Interviewer: The binder covers a strand and a neighbouring helical patch on a DUF2007 domain-containing protein from Flavobacteriales.

The target sequence is MNQDYILVYEGSLVYSNRIANELISKKINPIVKNTSESARLAGFGIVNEQIIRIFVHLDELVLSKKIIKNLEI

The starting nanobody is EVQLVESGGGLVQPGGSLRLSCAASGGDVSTIILGWFRQAPGKEREFVAAISFRSGRTAYADSVKGRFTISADNSKNTAYLQMNSLKPEDTAVYYCAKLDSLNPSDWGQGTLVTVSS

Computed backbone of the complex, before any changes:
Amino acid sequence: MNQDYILVYEGSLVYSNRIANELISKKINPIVKNTSESARLAGFGIVNEQIIRIFVHLDELVLSKKIIKNLEI
Amino acid sequence: EVQLVESGGGLVQPGGSLRLSCAASGGDVSTIILGWFRQAPGKEREFVAAISFRSGRTAYADSVKGRFTISADNSKNTAYLQMNSLKPEDTAVYYCAKLDSLNPSDWGQGTLVTVSS
């Protein structure tokens, strides 16, 4: 169901929350994935930094990139 | 691993037309999103247009909307960028790439488009 989705941000939880909130406020429906939670659940015992990936649909790509650029992260 | 080769660049007068090709090989292209980018001298590489081979959906930068048309021929694993009403500011090296990561790592040589009187 995530076909035609494109990665537009990879980074910290704090910046990802700002990006996702701004995208949602413009009626974009991003998919937000937390890869650090998967590593923790695998039981490695290593403290991992949270890495968040944000995807948007191709129809939303141009507006999404403009929004992210305007946040100057 | 899918490999992409650009072609079709050249010299054209303002108001003219040109069609670029991006041929894909070496993998399953049926699900890729293919993007065209361009870089003018002294400027950053910028997004131009994209198409999904799976759905046929497209996206265009504002600067080319209405003038450029991206299409795909799945039987030839090839995407095309039809560039009409060309302007001198369209002068750039044009690159195609897969849009499956933030920063495509394997830029090819590109194909030069020069729009000049």
């Amino acid at each position: 169901m995530n076909q035609d989705y494109i990665l537009v941000y990879e980074g910290s939880l704090v910046y990802s929350n700002r990006i996702a909130n701004e995208l949602i406020s413009k009626k974009i429906n991003p998919i937000v994935k937390n890869t650090s939670e998967s590593a923790r659940l695998a039981g490695f015992g290593i403290v991992n930094e949270q890495i968040i990936r944000i995807f948007v649909h191709l129809d939303e790509l141009v507006l999404s990139k403009k929004i992210i650029k305007n946040l100057e992260i | 691993e899918v490999q992409l080769v650009e072609s079709g660049g050249g010299l054209v007068q303002p108001g003219g037309s040109l069609r670029l090709s991006c041929a894909a090989s070496g993998g399953d292209v049926s699900t890729i999103i293919l993007g065209w980018f361009r870089q003018a001298p002294g400027k950053e590489r910028e997004f131009v247009a994209a198409i999904s081979f799976r759905s046929g959906r497209t996206a265009y930068a504002d600067s080319v909307k209405g003038r450029f048309t991206i299409s795909a021929d799945n039987s030839k694993n090839t995407a095309y960028l039809q560039m009409n009403s060309l302007k001198p500011e369209d002068t750039a090296v044009y690159y195609c790439a897969k849009l499956d990561s933030l920063n495509p790592s394997d830029w090819g040589q590109g194909t030069l488009v020069t729009v000049s009187s």

What holds them together?

Designer: All the structures and binding outcomes here come from a model, and none is measured. Numbering is sequential along each chain, with no antibody scheme. The binder's CDR2 meets the target's polar Q3, D4, H57 and D59. Binder I33, A59 and L99 cover hydrophobic target I6 and L58, while CDR3 lies along the strand. In the framework, F47 touches target L61 and V62, and D62 pairs with target K66. Each step alters the parent, the best design so far.

Interviewer: Are R54→W and L99→Y tolerated without loss of affinity?

Designer: No, predicted affinity falls sharply. In the parent, CDR2's R54 rests against target Q3 and CDR3's L99 against target I6. The variant has no reliable pose, so crowding by the two rings is only a guess.

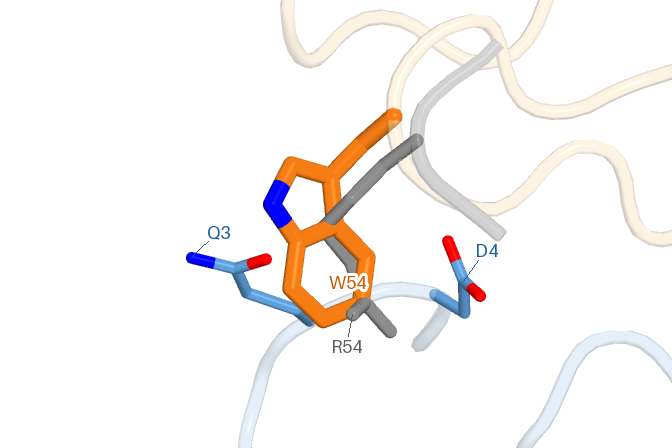
R54→W near target Q3 and D4, with the old side chain gray, the new one orange and target residues blue. The close-ups each come from a single predicted structure, whose polar contacts are dashed; a bond that most other predictions lack is treated as absent in the text.

Interviewer: Is R54→L with L99→F predicted to be the better binder?

Designer: No, it is predicted far worse and cannot be placed confidently. Both variants so far remove R54 and put a ring beside target I6, so either change could be responsible.

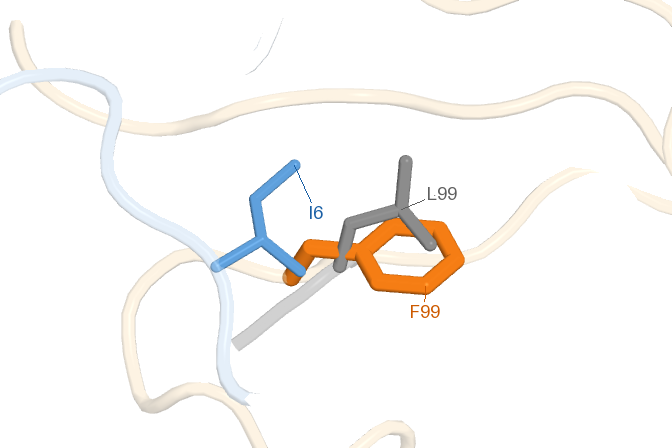
L99→F beside target I6, overlaid on the parent's pose.

Interviewer: Claim: S52→F with L102→D beats the parent. Agree or disagree?

Designer: Disagree; modelled binding is far worse, with no dependable pose. Phenylalanine cannot make S52's hydrogen bond to target D4. Aspartate puts charge where L102 lay against target L7 through E10, possibly repelling that glutamate.

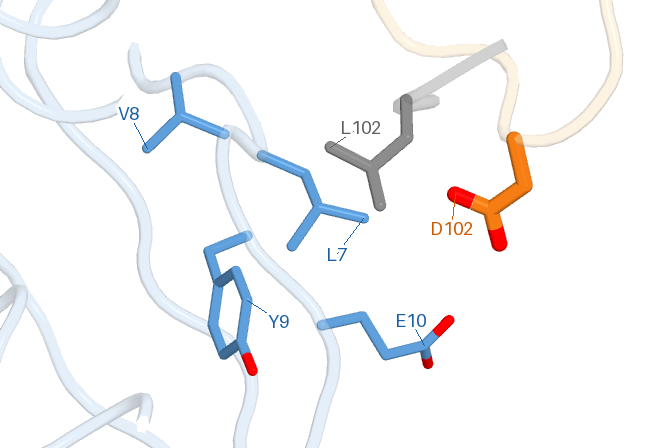
L102→D by target L7 through E10, overlaid on the parent's pose.

Interviewer: Is L102→I with S105→T a stronger binder?

Designer: Yes, it is predicted stronger and becomes the parent. I102 keeps target V8 but trades Y9 and E10 for the helix's L61 and K65. Both I102 and binder D100 gain backbone hydrogen bonds with target L7. Isoleucine favors extended backbones, which may suit pairing with a strand. Position 105 has no lasting target contact before or after, though its contribution cannot be separated.

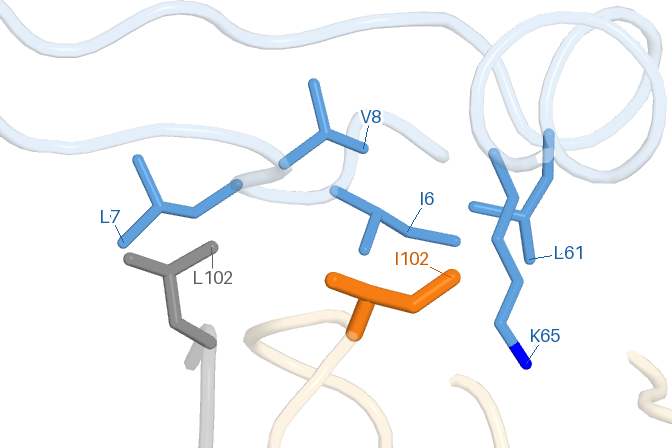
L102→I among target I6, L7, V8, L61 and K65, with the old binder overlaid on the new pose.

Interviewer: Are R54→Y and S101→T tolerated?

Designer: Yes, and predicted affinity improves, so both carry forward. In this parent, R54 hydrogen-bonds to target Q3 as well as packing there. Tyrosine keeps only the packing, and binder T31 now touches Q3 too. T101 retains serine's contact with target L7 and hydrogen bond to its backbone. The ring may offer Q3 a broad face, and threonine may steady CDR3, but neither is tested alone.

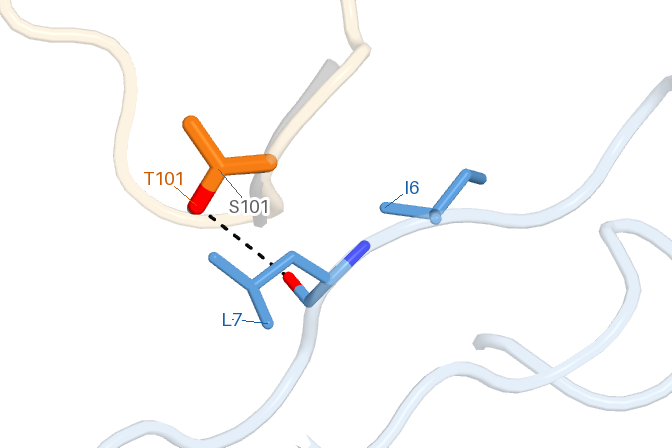
S101→T beside target I6 and L7.

Interviewer: Is A59→V with L99→V predicted to bind better?

Designer: No, much worse. V59 still meets target L58 and V99 target I6, but binder T101 loses its hydrogen bond to L7. Extra bulk at 59 or shorter reach at 99 may shift CDR3.

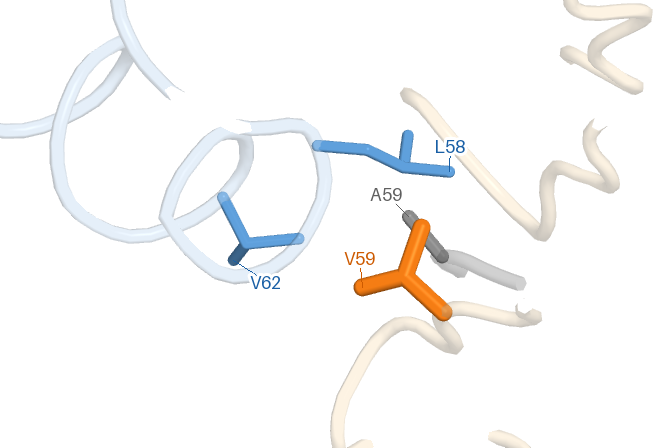
A59→V near target L58 and V62.

Interviewer: Claim: I33→V with I102→M improves on the parent. Agree?

Designer: Disagree; it is expected to bind far worse. In CDR1, the smaller V33 keeps target I6 and L58 but loses D4. M102 preserves isoleucine's contacts, yet T101's hydrogen bond disappears. Touching the same residues may not mean fitting as snugly.

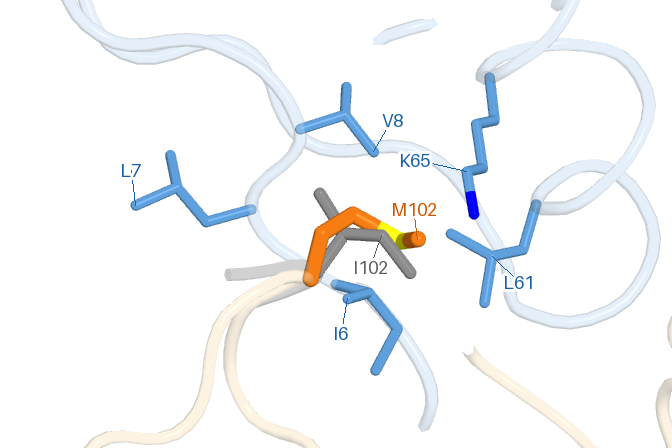
I102→M among target I6, L7, V8, L61 and K65.

Interviewer: Does Y54→R with I102→P bind more strongly?

Designer: No, predicted binding is far weaker. R54 still touches target Q3, but binder T31 no longer does. Binder R57 shifts its packing from target D59 to H57. P102 leaves L61 and K65 to lie along L7, V8 and Y9, and the backbone bonds from both 100 and 102 to L7 vanish. Proline has no amide hydrogen to donate, which plausibly disrupts the pairing.

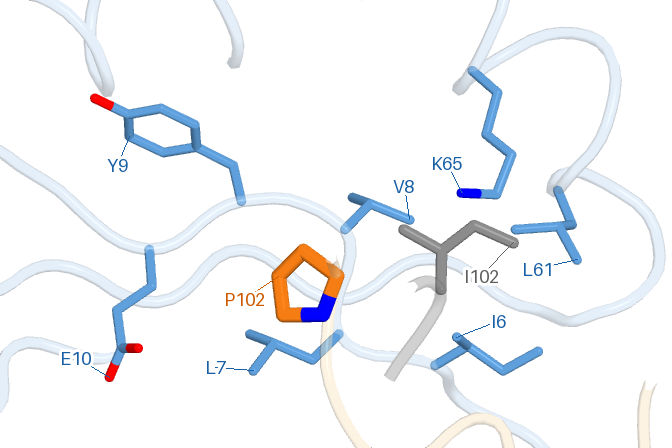
I102→P with target I6 through E10, L61 and K65.

Interviewer: Are I33→L and D100→V tolerated?

Designer: Yes, predicted affinity is about unchanged, and the parent stays. Leucine, the same size as isoleucine, still reaches target D4, I6 and L58. V100 keeps the bond to target L7, which uses backbone atoms and so needs no acidic side chain.

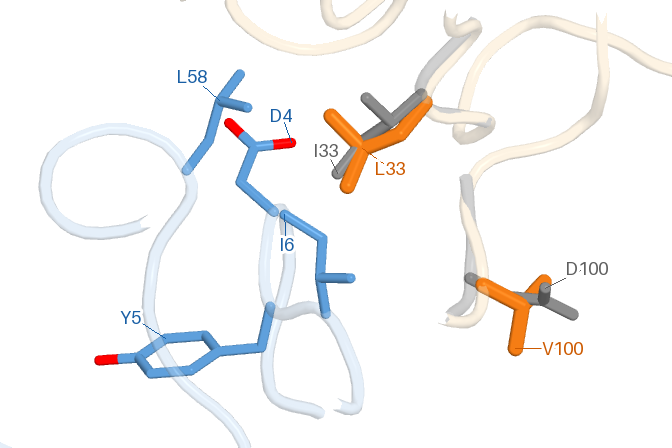
I33→L and D100→V, with target D4, Y5, I6 and L58.

Interviewer: Is A50→Q with S52→E predicted to be better?

Designer: No, far worse, and its placement is uncertain. CDR2's A50 only grazes target L58, and glutamine may not fit there. Glutamate replaces a hydrogen-bond donor to target D4 with a like charge.

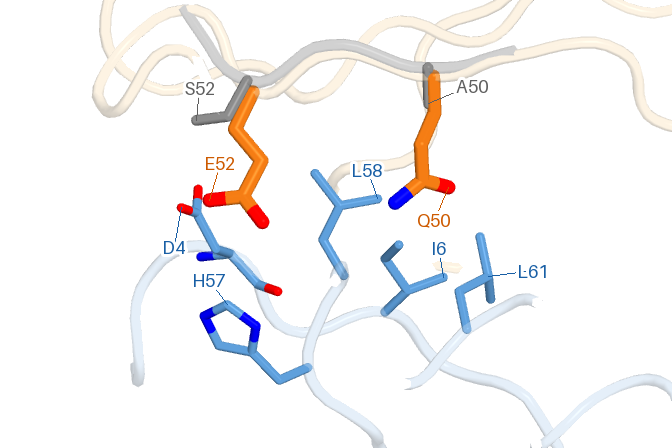
A50→Q and S52→E near target D4, I6, H57, L58 and L61, overlaid on the parent's pose.

Interviewer: Claim: Y54→T with R57→W is the better binder. Agree?

Designer: Disagree; the prediction is much worse, without a trustworthy pose. Tryptophan cannot form R57's salt bridge with target D59, and threonine offers target Q3 less surface than tyrosine.

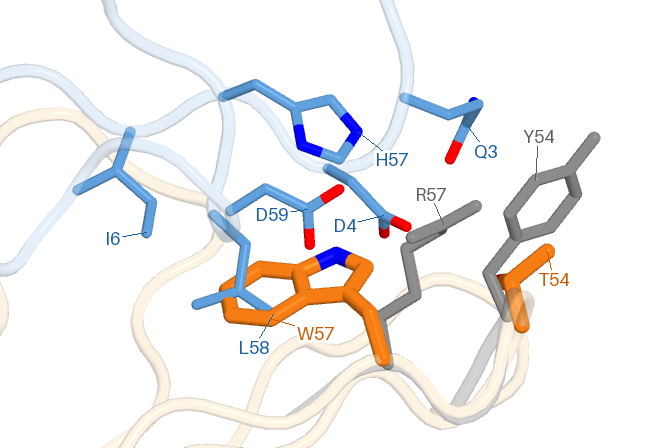
Y54→T and R57→W near target Q3, D4, I6 and H57 through D59, overlaid on the parent's pose.

Interviewer: Is I33→F with S55→N stronger?

Designer: No, it is modelled as far weaker, with no settled pose. A ring may overfill I33's space between target D4, I6 and L58. Asparagine can donate hydrogen bonds, but perhaps not with the geometry S55 presents to D4.

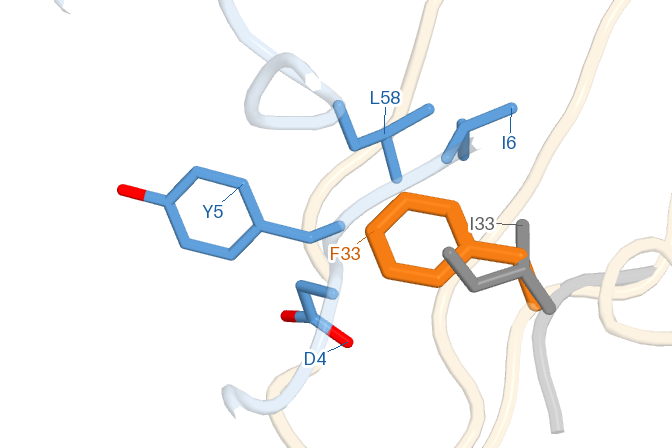
I33→F among target D4, Y5, I6 and L58, overlaid on the parent's pose.

Interviewer: Are S55→Y and I102→V tolerated?

Designer: No, predicted affinity drops steeply and the pose is unresolved. Tyrosine's hydroxyl probably sits too far out to replace serine's bond to target D4. Valine keeps isoleucine's branching but may fill the space by target V8, L61 and K65 less well.

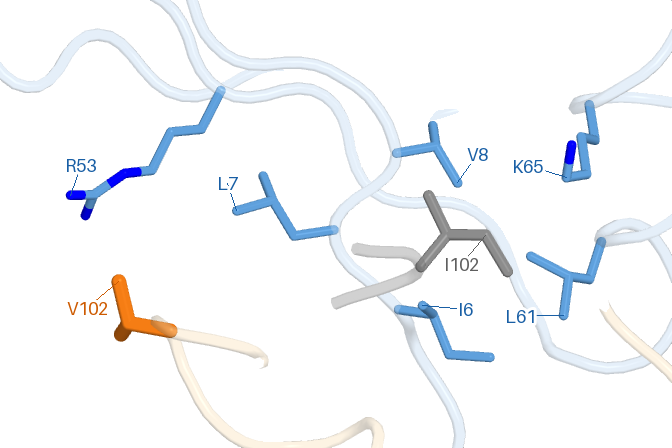
I102→V near target I6, L7, V8, R53, L61 and K65, overlaid on the parent's pose.

Interviewer: Is T31→S with S55→G predicted to bind better?

Designer: No, far worse, with no convincing pose. Both substitutions trim the binder. T31, which touches target Q3, loses a methyl, and S55 loses the hydroxyl that serves target D4.

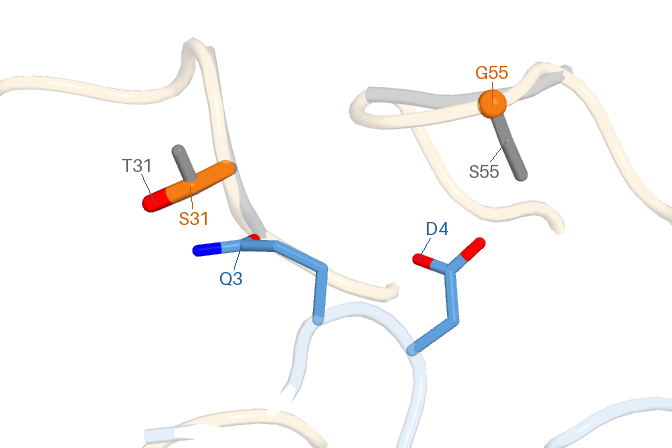
T31→S and S55→G by target Q3 and D4, overlaid on the parent's pose.

Interviewer: Claim: I33→E with Y54→D outperforms the parent. Agree?

Designer: Disagree; computed binding is far worse, and no pose is credible. Two acids replace the packing against target Q3, I6 and L58, close to the negative D4. Repulsion and buried charge are both plausible costs.

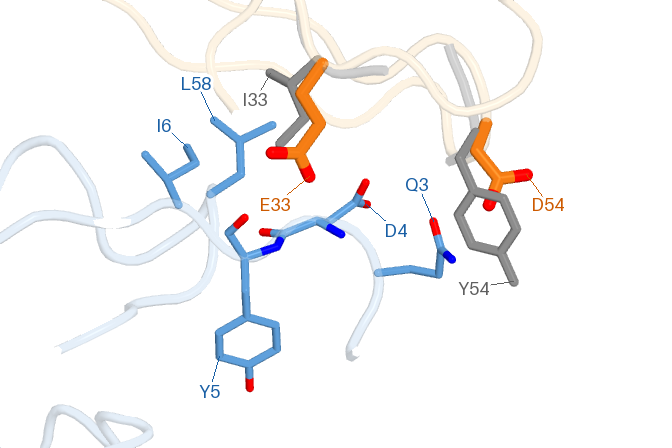
I33→E and Y54→D near target Q3 through I6 and L58, overlaid on the parent's pose.

Interviewer: Is Y54→M with D100→N stronger?

Designer: No, it is predicted weaker. M54 still meets target Q3, and N100 keeps the backbone bond to L7. Binder T31 loses Q3, R57 moves its packing from target D59 to H57, and F47 gains target V62. These small shifts do not clearly explain the drop.

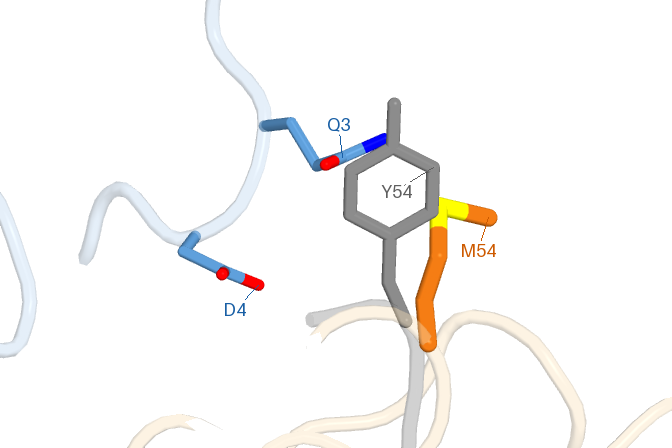
Y54→M beside target Q3 and D4.

Interviewer: Which design is best overall?

Designer: The one carrying R54→Y, S101→T, L102→I and S105→T. It is predicted to bind far better than the start, with a confidently modelled interface.

Its sequence is EVQLVESGGGLVQPGGSLRLSCAASGGDVSTIILGWFRQAPGKEREFVAAISFYSGRTAYADSVKGRFTISADNSKNTAYLQMNSLKPEDTAVYYCAKLDTINPTDWGQGTLVTVSS

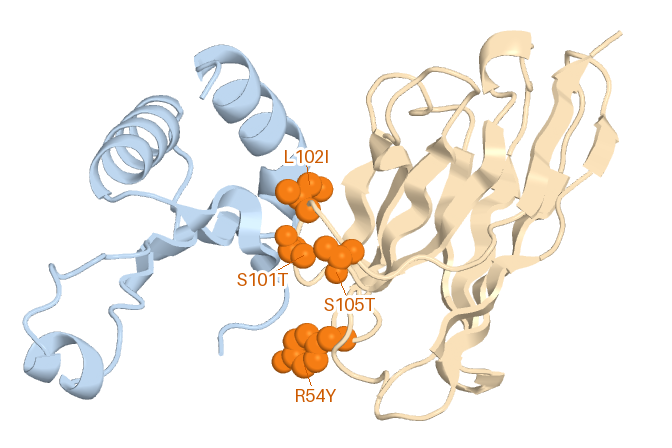
The final complex, with the target pale blue, the binder pale orange and side chains that differ from the start as orange spheres.

Interviewer: What does this target want from a binder?

Designer: Substitutions came in pairs, so single-position preferences are inferences. The predictions favor a CDR3 that hydrogen-bonds to target L7's backbone through binder positions 100 to 102. Position 100 can accept another side chain, while threonine suits 101 and isoleucine at 102 reaches target V8, L61 and K65.

Over target I6 and L58, they favor medium aliphatic residues at binder 33 and 99, with alanines at 50 and 59. Target D4 is best served by serines at 52 and 55, and Q3 by T31 and Y54. The best design also keeps F47 against target L61 and salt bridges from R57 to target D59 and from D62 to target K66.

The predictions argue against rings at 33 and 99, acids near target D4, replacing either serine, and proline or aspartate at 102.